# Nanobody changes against an ArnR1-like winged helix-turn-helix protein

The starting design was a 119-residue nanobody (VHH) set against an ArnR1-like winged helix-turn-helix domain-containing protein from the TACK group, possibly just one domain of it. None of these binders was made or assayed; all structures and binding effects were computed.

Target sequence: MSVLMDAHLRILRRLERAGPEGVVASELIPDRVAREFVLKYLASKGLIVRRRKFRGERVFITTKGLVLLRDYGDGVT

Starting nanobody: EVQLVESGGGVVQPGGSLRLSCAASGSTVSDALVAWYRQAPGKQRELVALISFIGIIFSADSVKGRFTISRVNAKDTVYLQMNSLRPEDTALYYCYMLKISDDGGFEYWGQGTLVTVSS

Predicted complex (target, then binder):
Amino acid sequence: MSVLMDAHLRILRRLERAGPEGVVASELIPDRVAREFVLKYLASKGLIVRRRKFRGERVFITTKGLVLLRDYGDGVT
Amino acid sequence: EVQLVESGGGVVQPGGSLRLSCAASGSTVSDALVAWYRQAPGKQRELVALISFIGIIFSADSVKGRFTISRVNAKDTVYLQMNSLRPEDTALYYCYMLKISDDGGFEYWGQGTLVTVSS
Repeated sequence: MSVLMDAHLRILRRLERAGPEGVVASELIPDRVAREFVLKYLASKGLIVRRRKFRGERVFITTKGLVLLRDYGDGVT
Repeated sequence: EVQLVESGGGVVQPGGSLRLSCAASGSTVSDALVAWYRQAPGKQRELVALISFIGIIFSADSVKGRFTISRVNAKDTVYLQMNSLRPEDTALYYCYMLKISDDGGFEYWGQGTLVTVSS
């Protein structure tokens, strides 16, 4: 699989905590350019879904993202 | 407290070179997304170059082949090597750092360093 950093895992955990409502993308990463680079990478790995809503973009964790978090969370103490 | 301090700006002739530095204090740069932005008078701020969390480098088309972003983790410093400078590169250059915590993203901006390219 591709390289993931602690920053990526923290984003996925934030999305997991948000549940089915997801998170407004600008609340995750305020700067539009940085946000695009980070979220495009995560989406390309199938770990998140980005949906354009009337009031802006929202981000949701996928089943693949949830499985990845559980594997990382269960494997380290 | 996290602070970003830029340096290396100045006045240079077209075709010249400058190296900008961005020193981070109170934080590491190895686990951050880092970038250089610039803003010319009357224009919108634009991305110049970026190093992603995994170390992928991006440069704007207008500076490709001329500007190189790099990072020295041991010094917590990000650099922008600027070669073949043109009058159009005249701008205030800002260092940017994004850190992701459990509560979301924290953005840090430097004060800016002025680069003037004039004949």

Numbering runs sequentially along each chain, not by an antibody scheme. The binder's CDR2 lay over a largely hydrophobic patch that included target Met5, Phe37 and Tyr41, while CDR3 reached target Arg10, Ile11 and the loop from Ile29 to Asp31. Leu33 in CDR1 rested on target Ala34. In the framework, Tyr37 and Leu47 met target Val33, and Tyr37 hydrogen-bonded to target Asp31.

Each mutant was built on and compared with the parent sequence, meaning the best design so far. Changed residues always belong to the binder.

## Ser101 to Thr and Phe106 to Leu

In CDR3, Ser101 grazed target Arg10 and Phe106 had no lasting target contact. The mutant was predicted to bind about as tightly as the parent sequence, which was retained. Thr101 still grazed Arg10, and Leu106 stayed clear of the target.

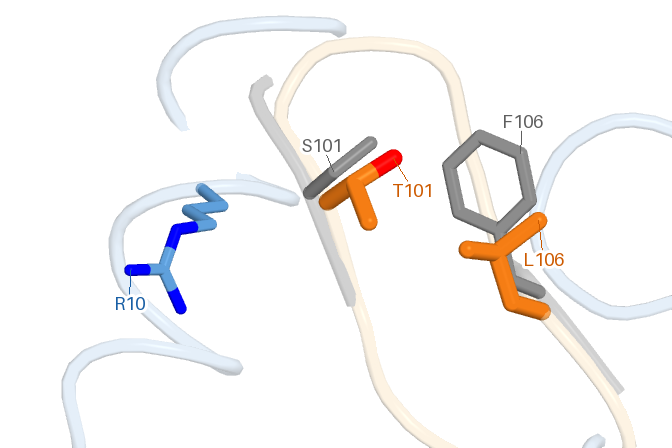
Ser101 to Thr and Phe106 to Leu with target Arg10, showing old side chains in gray, new ones in orange and target residues in blue. Each close-up shows one of several predicted models, with close polar atoms joined by dashes; only those that persist from model to model count as bonds in the text.

## Phe58 to Leu and Gly104 to Arg

Phe58 in CDR2 lay against target Phe37, while Gly104 in CDR3 had no regular partner. Upon these changes, the complex was predicted to form about as readily, and neither was kept. Leu58 still met Phe37, now joined by binder Ser52 and Ile56. Arg104 brushed target Glu27 and Leu28, and binder Asp103 gained a backbone hydrogen bond to target Arg14. The added contacts brought no net benefit.

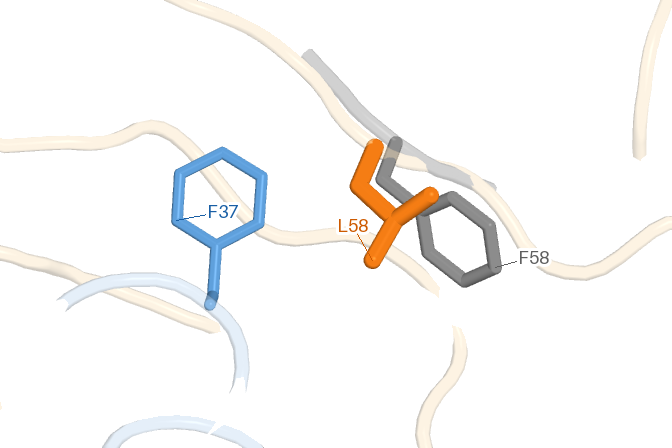
Phe58 to Leu beside target Phe37.

## Ser101 to Thr

Ser101, at the fringe of target Arg10, was changed alone. The models made this probably a neutral change, and it was not adopted. Threonine touched Arg10 just as lightly, suggesting that its extra methyl group had little to act on.

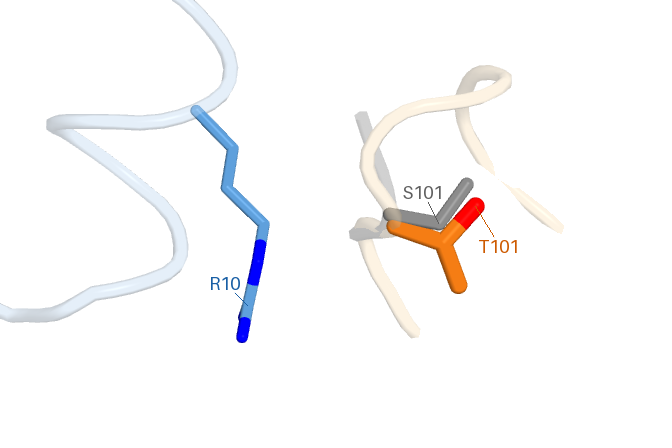
Ser101 to Thr beside target Arg10.

## Ile100 to Val and Asp102 to His

In CDR3, Ile100 nestled against target Ala7, Arg10 and Ile11, with a backbone hydrogen bond to Arg10, and Asp102 formed a salt bridge to that arginine. Given both changes, the mutant was expected to fall short of the parent sequence and was dropped. Val100 preserved the isoleucine's contacts, but His102 only skimmed target Arg10 and Arg17. The lost salt bridge was the likeliest cause, although the smaller valine may have contributed.

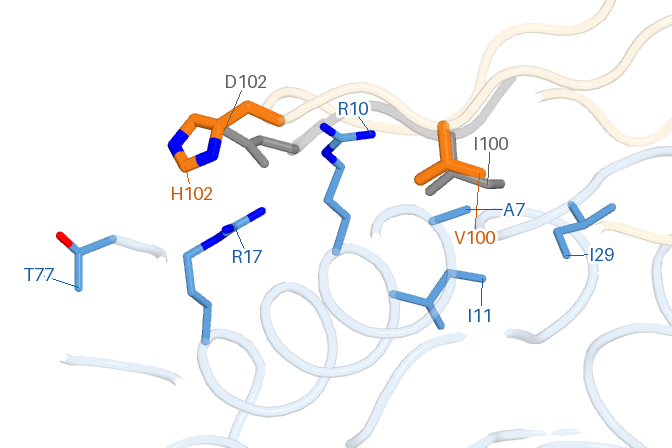
Ile100 to Val and Asp102 to His among target residues including Ala7, Arg10, Ile11 and Arg17.

## Leu98 to Pro and Ser101 to Lys

Leu98 in CDR3 leaned on target Ile29, and Ser101 grazed target Arg10. This mutant was predicted to bind far less tightly and was discarded. It could not be placed reliably on the target. Proline may have distorted the base of CDR3, or lysine may have been repelled by Arg10; the two effects were not separated.

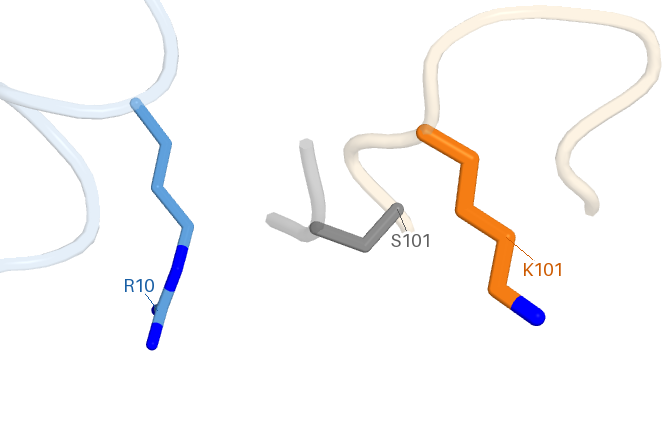
Ser101 to Lys near target Arg10, overlaid on the parent's pose.

## Glu107 to Val

Glu107 in CDR3 lay along target Pro30 and Asp31 and hydrogen-bonded to the Asp31 backbone, despite the two acids' like charges. Upon this change, the complex was predicted to form much less readily, so glutamate stayed. No dependable binding geometry emerged. A short, nonpolar valine side chain cannot make that hydrogen bond, which apparently mattered more than relieving the repulsion.

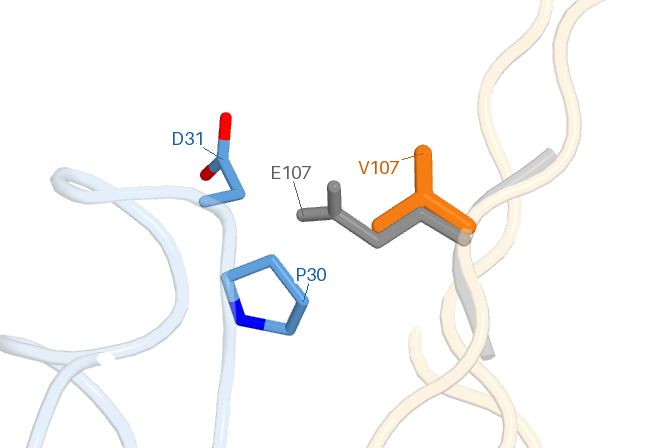
Glu107 to Val beside target Pro30 and Asp31.

## Phe53 to His and Asp103 to Gln

Phe53 in CDR2 sat among target Met5, Ala7, His8 and Val38, while Asp103 in CDR3 had no persistent contact. By prediction this was probably a much worse binder, and it was set aside. Its position on the target was uncertain. A smaller, polar ring plausibly suited the mostly nonpolar pocket poorly, though the loss of charge at 103 could also have counted.

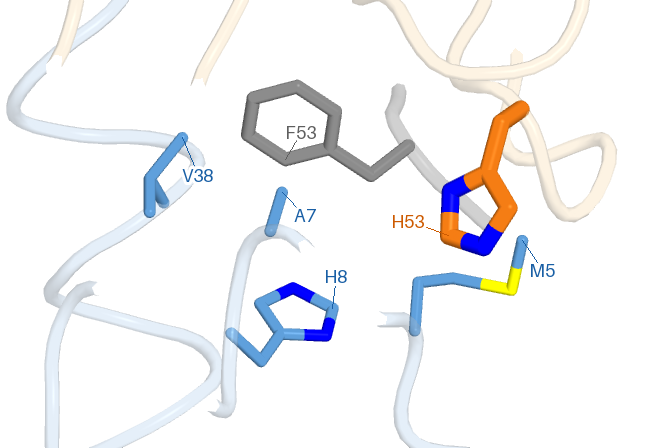
Phe53 to His with target Met5, Ala7, His8 and Val38, overlaid on the parent's pose.

## Ile54 to Tyr

Ile54 in CDR2 fitted against target Val3, Met5 and Tyr41. Given tyrosine here, the mutant was expected to fall far short of the parent sequence and was rejected. The models settled on no clear placement. This spot seemed particular about shape, with a long phenol ring a poor substitute for compact, branched isoleucine.

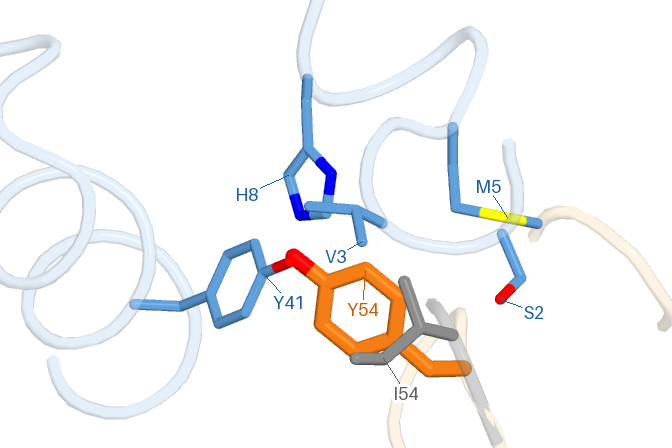
Ile54 to Tyr among target Ser2, Val3, Met5, His8 and Tyr41.

## Ile100 to Leu and Asp103 to Thr

Ile100 contacted target Ala7, Arg10 and Ile11, whereas Asp103 had no fixed partner. The mutant was predicted to bind far less tightly and went no further. It yielded no trustworthy complex. Leucine's different branching may have spoiled the fit, or threonine may have removed a useful negative charge near the target's arginines.

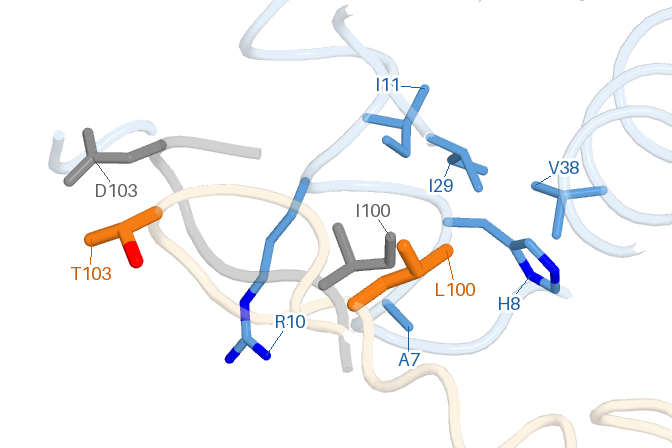
Ile100 to Leu and Asp103 to Thr with target residues including Ala7, Arg10, Ile11 and Ile29.

## Phe58 to Ile and Asp103 to Asn

Phe58 rested on target Phe37, and Asp103 made no sustained contact. Upon these changes, the complex was predicted to form less readily, and the parent sequence stood. Ile58 still reached Phe37, as did binder Ser52 and Ile56, but binder Glu107 no longer lay snugly against target Asp31. Asn103 found no partner. Since the earlier Leu58 mutant had held level, either isoleucine's shape or the missing charge could have been responsible.

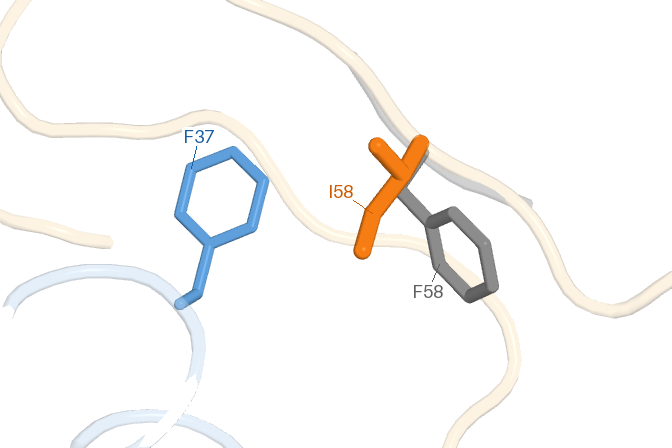
Phe58 to Ile beside target Phe37.

## Phe106 to Leu

Phe106 in CDR3, which had no lasting target contact, was changed alone. The prediction was of a probably better binder, and it became the parent sequence. Leu106 did not engage the target either, so its contacts did not explain the gain. An effect on loop shape was possible, although the same change had shown no benefit alongside Thr101.

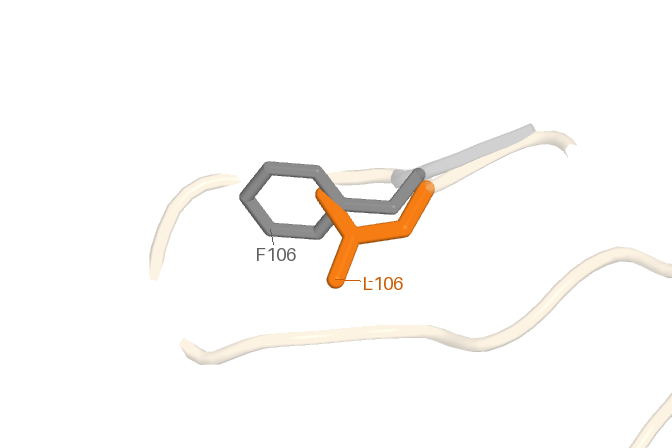
Phe106 to Leu, with no target residue near enough to draw.

## Phe53 to Leu and Gly104 to Glu

Phe53 occupied the pocket of target Met5, Ala7, His8 and Val38, and Gly104 now brushed target Arg14 and Leu28. Given this pair, the mutant was expected to fall far short of the parent sequence and was not kept. No convincing placement was found. Together with the His53 mutant, this suggested that the pocket needed a full phenyl ring, but both carried a second change, and Glu104 may have been repelled by target Glu27.

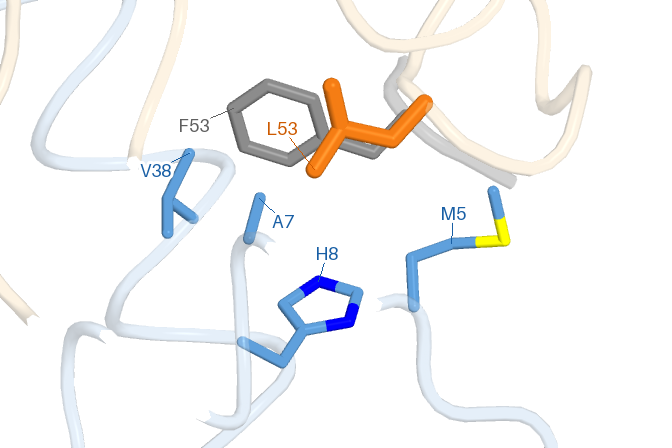
Phe53 to Leu with target Met5, Ala7, His8 and Val38, overlaid on the parent's pose.

## Ser52 to Asp and Gly104 to Arg

Ser52 in CDR2 had no regular target contact, and Gly104 lightly touched target Arg14 and Leu28. The mutant was predicted to bind more tightly, and both changes joined Leu106 in the parent sequence. Asp52 had no steady partner, while Arg104 grazed target Glu27 and Leu28. Attraction to Glu27 may have helped, but no salt bridge appeared, and Arg104 had brought no net gain alongside Leu58. Neither change could be credited alone.

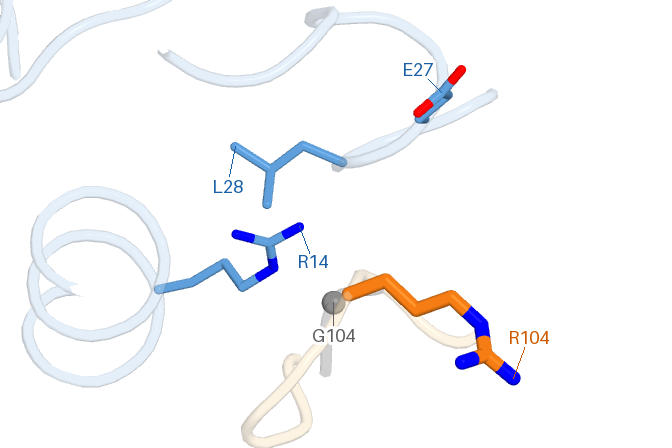
Gly104 to Arg near target Arg14, Glu27 and Leu28.

## Asp103 to Glu

In the new parent sequence, Asp103 made a backbone hydrogen bond to target Arg14 and a salt bridge to target Arg17. Upon this change, the complex was predicted to form about as readily, so aspartate remained. Glu103 kept both interactions and added a salt bridge to Arg14. Either acid seemed to serve, perhaps because an extra exposed ion pair is worth little.

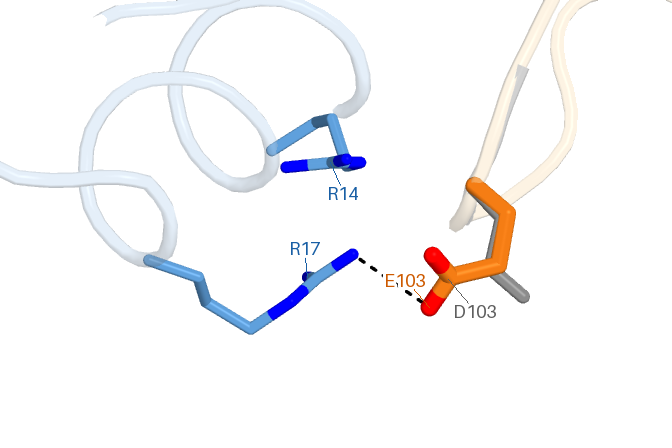
Asp103 to Glu beside target Arg14 and Arg17.

## Ile54 to Leu and Leu98 to Ile

Ile54 touched target Val3, Met5 and Tyr41, and Leu98 touched target Ile29. The models marked this as probably a much worse binder, and it was dropped. Both new residues kept those partners, and Leu54 also reached target His8. However, binder Tyr37, Leu47 and Tyr96 lost their packing with target Val33, Phe37 and Ala34, respectively. Altered branching at one or both positions may have shifted the binder enough to loosen these contacts.

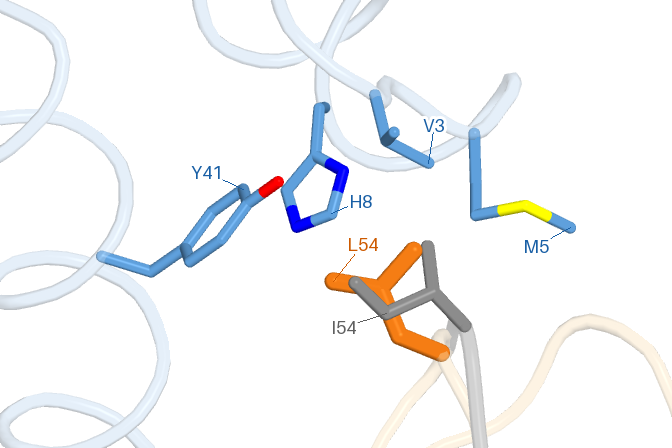
Ile54 to Leu among target Val3, Met5, His8 and Tyr41.

## Leu50 to Pro and Tyr96 to Arg

Leu50 in CDR2 pressed against target Phe37, and Tyr96 in CDR3 covered target Asp31 and Ala34. Given these changes, the mutant was expected to fall far short of the parent sequence and was discarded. Its placement was unreliable. Proline could have disrupted the strand at 50, and arginine, though complementary in charge to Asp31, may have replaced the ring's flat surface poorly.

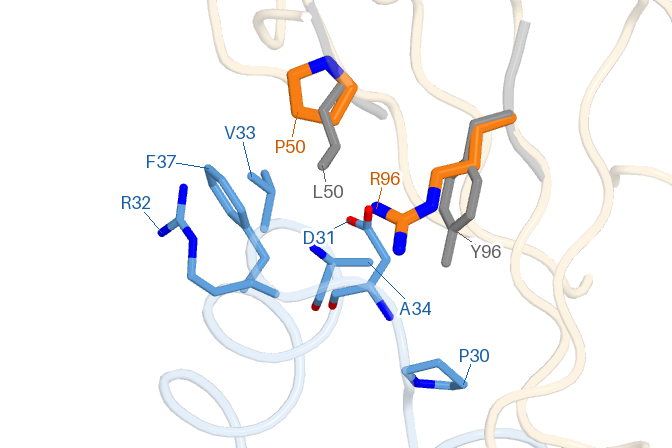
Tyr96 to Arg and Leu50 to Pro with target Pro30 through Ala34 and Phe37, overlaid on the parent's pose.

## Phe58 to Lys and Ile100 to Phe

Phe58 lay on target Phe37. Ile100 now touched target Ala7, Ile11 and Ile29 and retained its backbone hydrogen bond to target Arg10. The mutant was predicted to bind less tightly and was not adopted. Lys58 still met Phe37, which gained binder Asp52 and Ile56 as neighbors but lost Leu47. Phe100 contacted target Ala7, Arg10, Ile11 and Leu28, giving up Ile29 and the hydrogen bond. The ring may have displaced the backbone, or lysine may have been a poorer partner for Phe37.

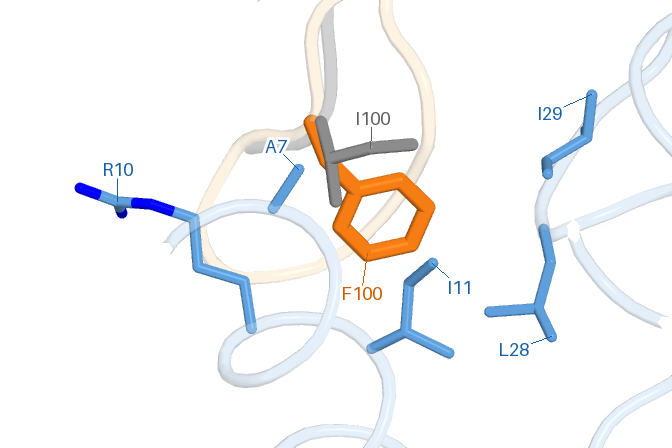
Ile100 to Phe among target Ala7, Arg10, Ile11, Leu28 and Ile29.

## The resulting design

The best design carried Ser52 to Asp, Gly104 to Arg and Phe106 to Leu. It was predicted to bind far better than the start, with a confidently modelled interface.

Final nanobody: EVQLVESGGGVVQPGGSLRLSCAASGSTVSDALVAWYRQAPGKQRELVALIDFIGIIFSADSVKGRFTISRVNAKDTVYLQMNSLRPEDTALYYCYMLKISDDRGLEYWGQGTLVTVSS

None of these changes made a firm contact itself, so they may have acted by positioning the loops. Compared with the start, binder Asp103 had engaged target Arg14 and Arg17, Asp102 had added a backbone hydrogen bond to Arg17, and Gly105 had formed a backbone-to-backbone bond with target Leu28.

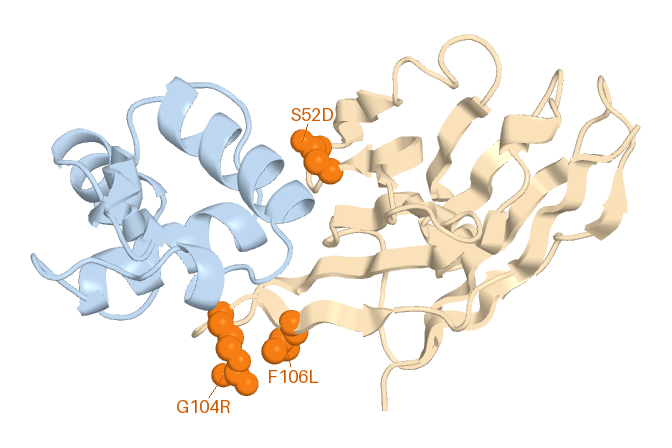
The whole final complex, with the target in pale blue, the binder in pale orange and side chains that differ from the start as orange spheres.

## What the predictions favored for this target

The predictions favored closely fitted hydrophobic side chains on the binder: Phe53 in the pocket around target Met5 and Val38, Ile54 by target Val3 and Tyr41, Leu98 on target Ile29, and Ile100 by target Ala7 and Ile11. Leu47, Leu50 and Phe58 covered target Phe37, and Tyr96 covered target Asp31 and Ala34. They also favored acids at binder 102 and 103, facing the target's arginines, and Glu107 bonded to the backbone of target Asp31.

The clearest changes to avoid, each examined alone, were tyrosine at 54 and valine at 107. Evidence from paired changes also argued against prolines at 50 or 98, replacing Phe53, removing the CDR3 acids, and reshaping the aliphatic contacts, even by exchanging leucine and isoleucine. The predicted gains came from the margins of the interface, with its core side chains left intact.